# Mutating a minibinder against an isochorismatase-like protein

The target is an isochorismatase-like domain-containing protein from Candidatus Schekmanbacteria.

Target sequence: MKRSSRIINKNDTALVIVDVQEKFYPYVENKDEIKNKIIKLLKTAKLFSIPVVITEHYPKGLGKTIDEIANVIKEIPIIEKVTFSCCGSGDFGFSMKSIGKKEIIVCGIETHICVAQTVFDLLENGFKVFVMADGVSSRNSVDHDIAIERMKTEGAVISTTEAIMYELMENAGTPLFKKFLKLVKD

Starting binder: STRRDEDELLRLFERLLDSGMSEEEAFDEVVRRAKRIFDDDDFADFLAQLASYAAAVIQERKRR

All structures and outcomes here are computed predictions, and none comes from an experiment.

## The binder's helices and the target's aromatic residues

Q: What is the expected effect on binding of mutating the binder's D to K at position 41?

A: It is expected to enhance binding. Position 41 lies in helix 3, and neither side chain keeps a steady contact with the target, so the contacts don't explain the gain. One possibility is that lysine eases repulsion within a very acidic stretch of the binder. This candidate becomes the best design so far.

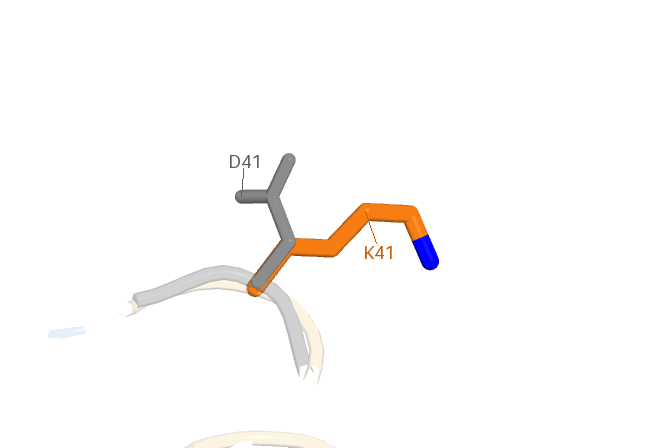
The D to K mutation at binder position 41 has no target residue near enough to draw; in the close-ups, old side chains are gray, new ones orange and target residues blue. Each close-up shows one of several predicted models, with close polar atoms joined by dashes; only those that persist from model to model count as bonds in the text.

Q: Is there any binding benefit from E to R at position 23, F to Y at 27 and F to M at 43?

A: None: the combination is a large predicted liability, and it is dropped. In helix 2, the binder's E23 hydrogen-bonds to target Y58 and forms a salt bridge with target K60, while its F27 rests against target Y58 and G61. In helix 3, F43 leans on target Y27. The mutant cannot be placed reliably on the target. Arginine facing a lysine would turn attraction into repulsion, though any of these mutations could be responsible.

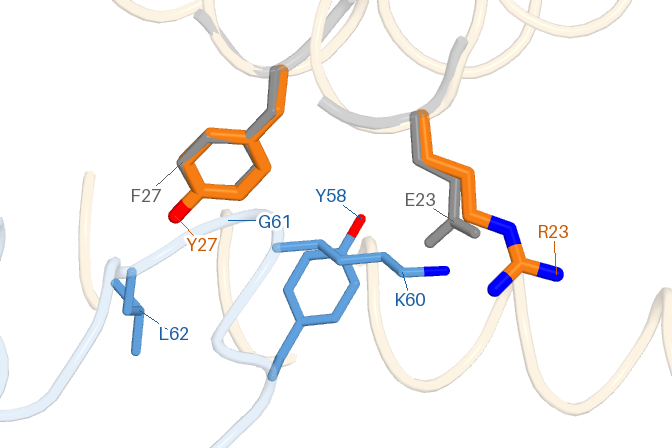
Binder mutations E to R at 23 and F to Y at 27, with target Y58, K60, G61 and L62.

Q: Should F to I at position 13, F to V at 43 and D to E at 45 be considered a gain-of-binding variant?

A: No, it is predicted to lose a great deal of binding, and it is set aside. The binder's F13, in helix 1, only grazes target Y58. F43 meets target Y27, and D45 pairs with target R139. With all three changed, no dependable binding mode emerges. Glutamate keeps the charge but alters its reach, and losing two aromatic rings might loosen the binder's own packing. The effects cannot be separated.

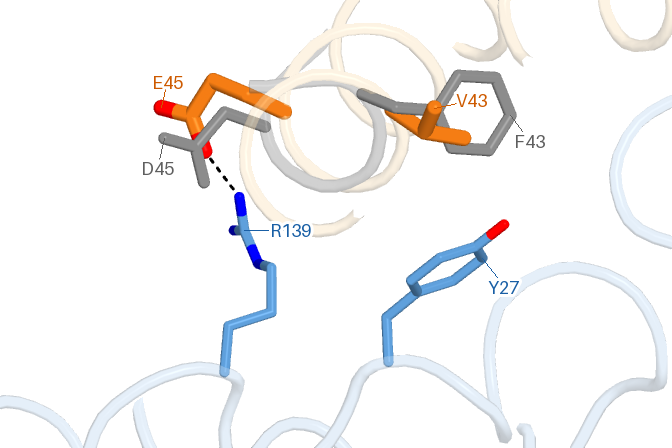
Binder mutations F to V at 43 and D to E at 45, with target Y27 and R139.

Q: How do E to D at position 23, A to F at 48 and A to R at 54 affect complex formation?

A: Complex formation is predicted to be strongly disfavored, so none is kept. The binder's A48 and A54, both in helix 3, sit against target F24 and Y58 respectively. The mutant's position on the target is uncertain. Where a methyl group already reaches the target, a bulky replacement may not fit, and aspartate at 23 could also fall short of target Y58 and K60.

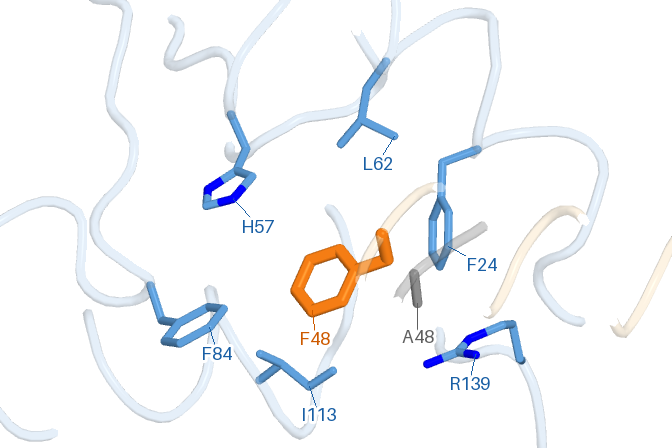
Binder mutation A to F at 48, with target F24, H57, L62, F84, I113 and R139.

Q: How would you describe the impact on binding of D to P at position 40, A to W at 51 and I to L at 58?

A: Very negative, by the prediction, and the best design so far stands. Along helix 3, the binder's D40 brushes target Y27, its A51 nestles against target L62, and its I58 lightly meets target Y58. The model finds no convincing arrangement for the mutant. Tryptophan in an alanine's space is a plausible cause, but proline could also disturb the backbone.

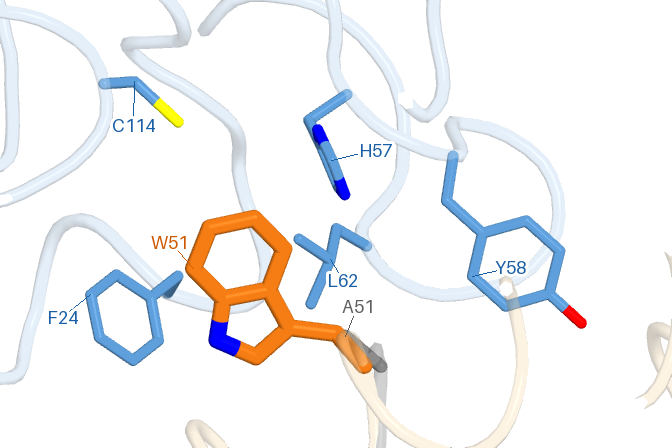
Binder mutation A to W at 51, with target F24, H57, Y58, L62 and C114.

## Around target K60, K23 and F24

Q: What effect on binding is expected from R to Q at position 36?

A: Essentially none is expected, and the mutation is not adopted here. This helix 2 position has no lasting contact with the target as either arginine or glutamine, which fits its indifference to losing a charge.

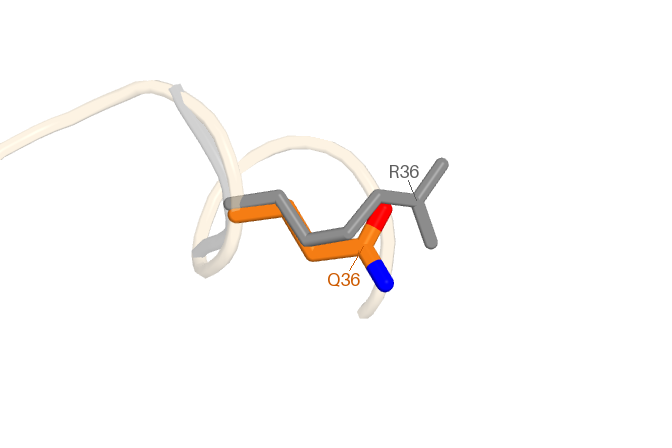
Binder mutation R to Q at 36, with no target residue close enough to show.

Q: Any binding benefit from E to M at position 24, F to M at 27 and F to Q at 43?

A: No, a severe liability is predicted, and the candidate is discarded. The binder's E24 lies against target K60, its F27 covers target Y58 and G61, and its F43 touches target Y27. The mutations remove an acid beside a lysine and replace flat rings with flexible chains. Any of that might explain why the complex can no longer be modelled with confidence.

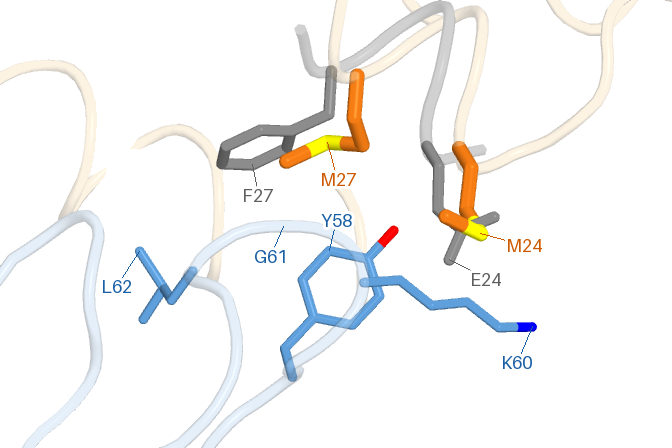
Binder mutations F to M at 27 and E to M at 24, with target Y58, K60, G61 and L62.

Q: Does L to Q at position 47 count as a gain-of-binding variant?

A: No, it is predicted to lose binding heavily, so leucine stays. From helix 3, the binder's L47 presses against target K23, F24 and L62. Glutamine still reaches K23 and L62, and even adds a hydrogen bond to the backbone of K23, but it loses F24. The likely lesson is that a new hydrogen bond does not pay for putting a polar amide into a greasy patch.

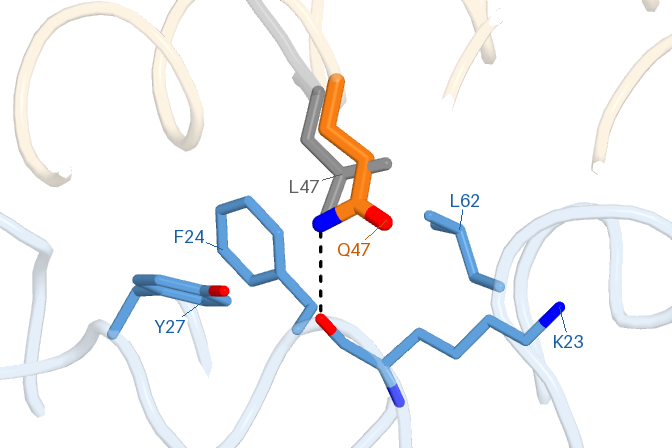
Binder mutation L to Q at 47, with target K23, F24, Y27 and L62.

Q: What is the outlook for complex formation with K to E at position 62?

A: It is predicted to be about unaffected, and the best design so far is unchanged. The binder's residue 62, near the end of helix 3, does not engage the target before or after. The charge reversal is probably too remote to matter.

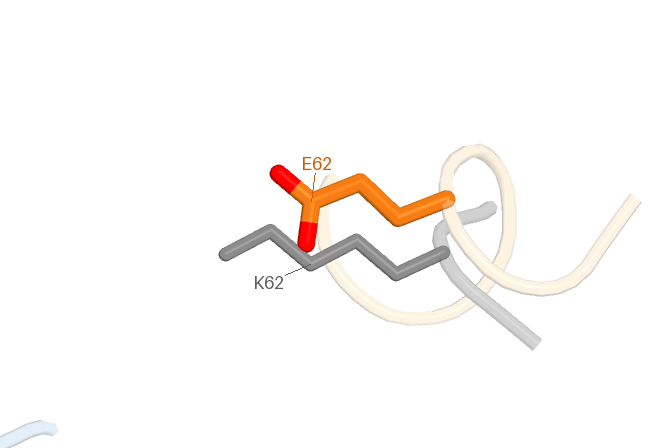
Binder mutation K to E at 62, with no target residue within drawing range.

Q: How would you describe the impact of E to D at position 24 on binding?

A: Strongly negative, according to the model, so glutamate is retained. The binder's E24 lies along target K60, whereas aspartate hardly reaches it. The charge is the same and the side chain is one methylene shorter, which suggests that length matters here.

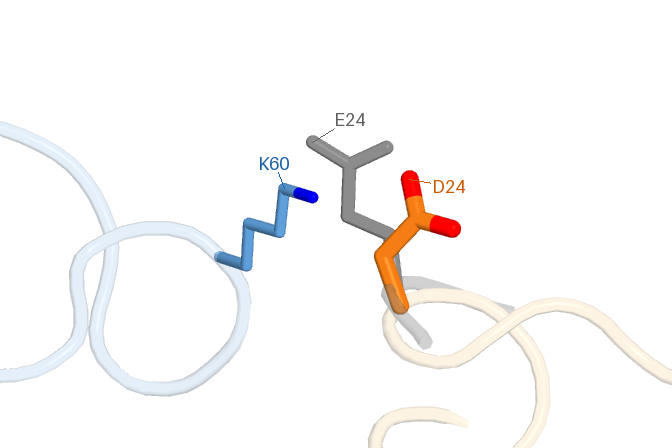
Binder mutation E to D at 24, with target K60.

Q: What is the expected effect of L to A at position 47?

A: It is expected to diminish binding sharply, and it is not kept. Leucine fills the space between target K23, F24 and L62, and with alanine the binder has no well-defined placement. Taken with the glutamine result, this suggests that the site needs both bulk and nonpolar character.

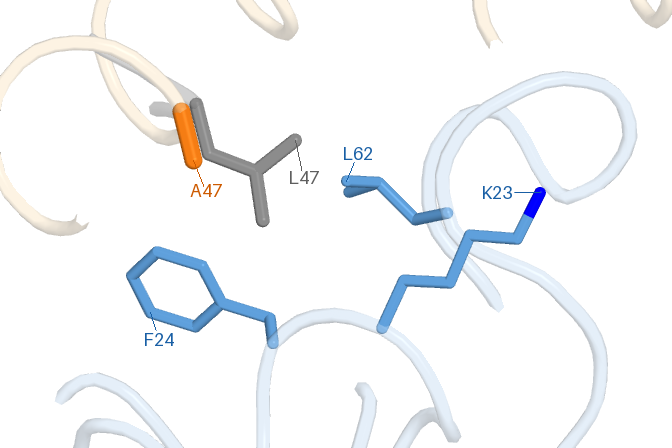
Binder mutation L to A at 47, with target K23, F24 and L62.

## Helix 3 and the patch around target Y27

Q: Is there any binding benefit from R to Q at position 36, F to V at 43 and A to G at 44?

A: Yes, there is a predicted benefit, and all three mutations enter the best design so far. The binder's Q36 stays clear of the target, and V43 keeps the contact with target Y27 that phenylalanine made. A44 sits against target Y27 and R139, while G44 only skims those residues and F24. The binder's L47 now reaches target Y27 too.

Smaller side chains may let helix 3 settle differently against that ring. The mutation at 36 is neutral alone, which points toward 43 and 44, but neither is tested singly. Valine at 43 also appears in an earlier, much poorer candidate, so its presence there need not have been the problem.

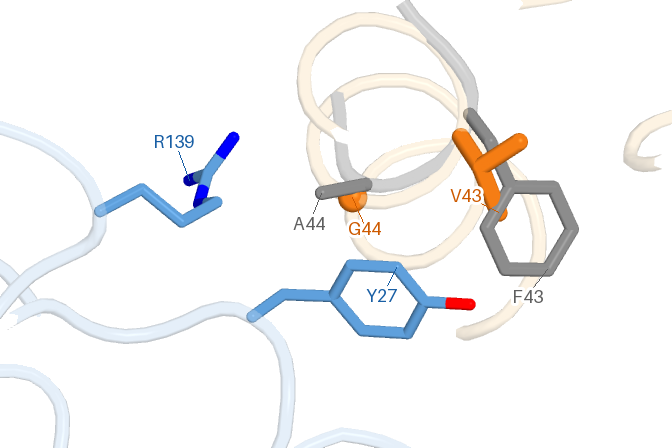
Binder mutations A to G at 44 and F to V at 43, with target Y27 and R139.

Q: Should L to K at position 47, A to G at 54 and A to I at 55 be considered a gain-of-binding variant?

A: No, a large loss is predicted, and the candidate goes no further. The binder's L47 now contacts target F24, Y27 and L62. A54 touches target Y58, and A55 touches both Y58 and V82. The mutant yields no trustworthy complex. A charge at 47 fits the pattern of other losses there, although glycine could weaken the helix and isoleucine could crowd the target.

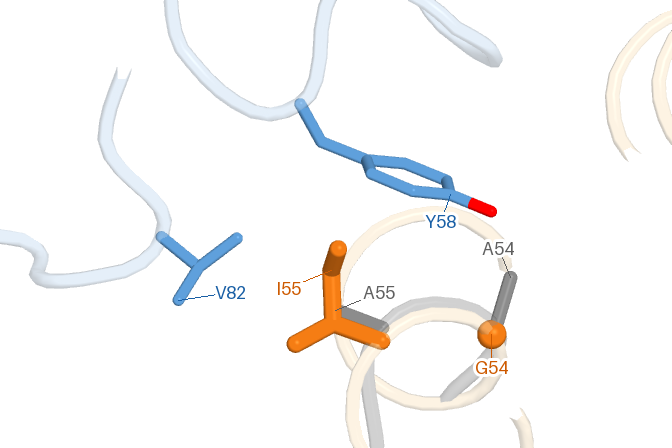
Binder mutations A to I at 55 and A to G at 54, laid onto the earlier design's pose, with target Y58 and V82.

Q: How does V to D at position 31 affect complex formation?

A: It is predicted to leave complex formation much as it is, and valine stays. The binder's V31, in helix 2, makes no stable target contact. Aspartate comes just within reach of target K23, but opposite charges meeting so lightly seem to add little.

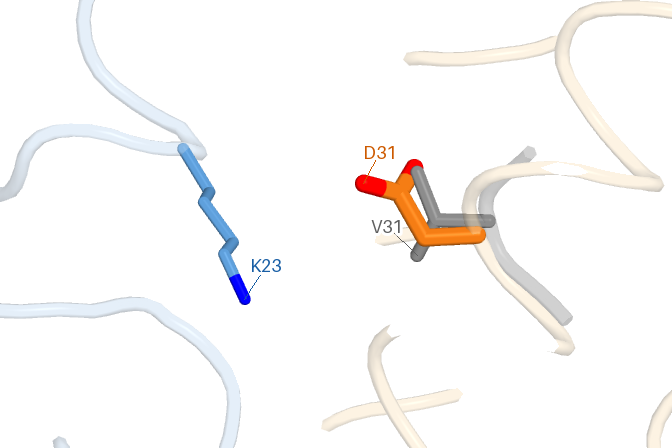
Binder mutation V to D at 31, with target K23.

## Across the interface from target F84

Q: How would you describe the impact of S to P at position 52 on binding?

A: Positive, by the prediction, and this becomes the best design so far. The binder's S52 scarcely meets target F84, whereas proline sits against it. Proline is usually unwelcome within a helix because it lacks a backbone hydrogen-bond donor. Here its nonpolar ring probably suits the phenylalanine well enough to offset that cost.

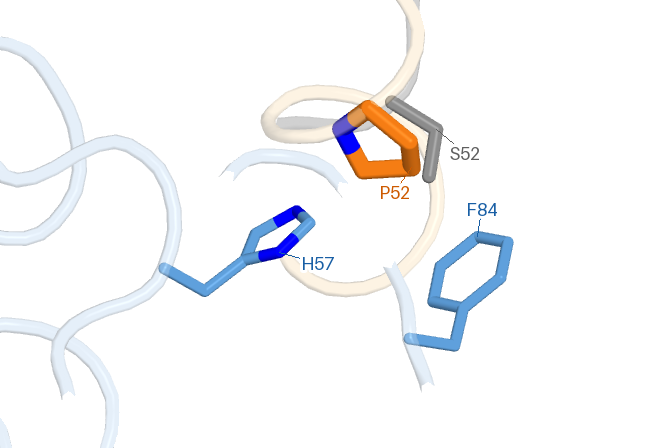
Binder mutation S to P at 52, with target H57 and F84.

Q: What is the expected effect of G to Y at position 44?

A: It is expected to diminish binding greatly, so glycine remains. The binder's G44 lies just beside target F24, Y27 and R139, and with tyrosine there the model cannot settle on a placement. Both alanine and glycine fit at this position, so the likely problem is a lack of room for the ring.

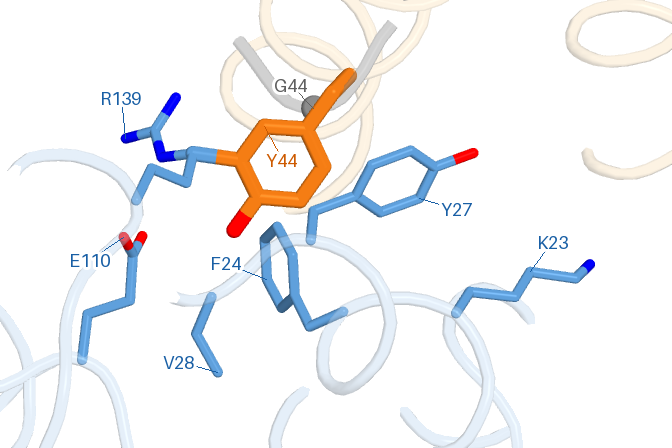
Binder mutation G to Y at 44, with target K23, F24, Y27, V28, E110 and R139.

Q: Any binding benefit from E to Q at position 23, F to L at 27 and P to Y at 52?

A: None: together they are a major predicted liability and are not carried forward. The binder's E23 holds target Y58 and K60, its F27 spans target Y58, G61 and L62, and its P52 meets target F84. The mutant's binding mode is unresolved. Glutamine cannot form the salt bridge, leucine offers less surface, and tyrosine may be too large, but the blame cannot be assigned.

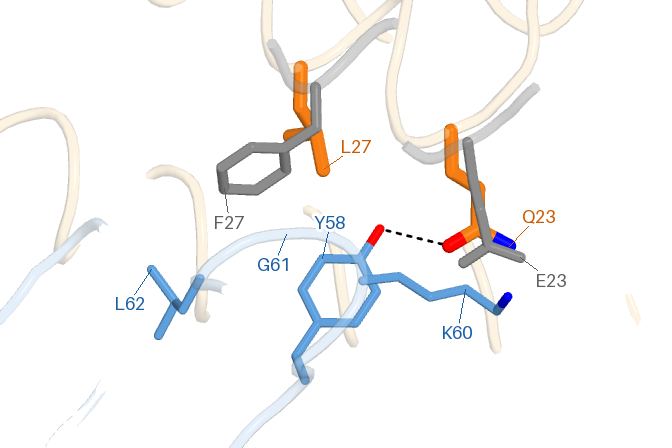
Binder mutations F to L at 27 and E to Q at 23, with target Y58, K60, G61 and L62.

## What this target wants from a binder

The best design overall carries R to Q at 36, D to K at 41, F to V at 43, A to G at 44 and S to P at 52. It is predicted to bind far better than the starting design, with a confidently modelled interface.

Final binder: STRRDEDELLRLFERLLDSGMSEEEAFDEVVRRAKQIFDDKDVGDFLAQLAPYAAAVIQERKRR

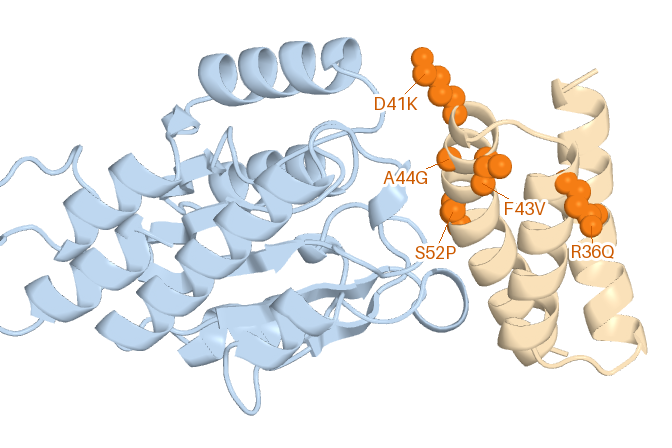
The whole final complex, with the target pale blue, the binder pale orange and side chains that differ from the start as orange spheres.

The predictions favor a closely fitting, nonpolar face on helix 3. The clearest preference is for a sizeable hydrophobic residue at binder position 47, where leucine meets target F24 and Y27. Position 44 should stay tiny, valine serves at 43 against target Y27, and proline at 52 suits target F84. Alanines at 48, 51, 54 and 55 lie against target F24, L62, Y58 and V82, and the binder's F27 covers target Y58, G61 and L62. Changing those alanines or F27 goes with large predicted losses, though only in combinations.

Around this face, the modelled complex pairs binder acids with target bases: E23 with K60, D28 with K23 and D45 with R139. Binder E23 also hydrogen-bonds to target Y58. Glutamate is favored over aspartate at binder position 24, even though it is not among the final design's main contacts. Away from the interface, lysine is favored at 41 for reasons that remain unclear, while the single mutations at 31, 36 and 62 make little difference.

The predictions argue against a polar or small residue at 47, a shorter acid at 24 and a bulky ring at 44. More tentatively, they argue against enlarging the contact alanines or giving up the glutamate at 23.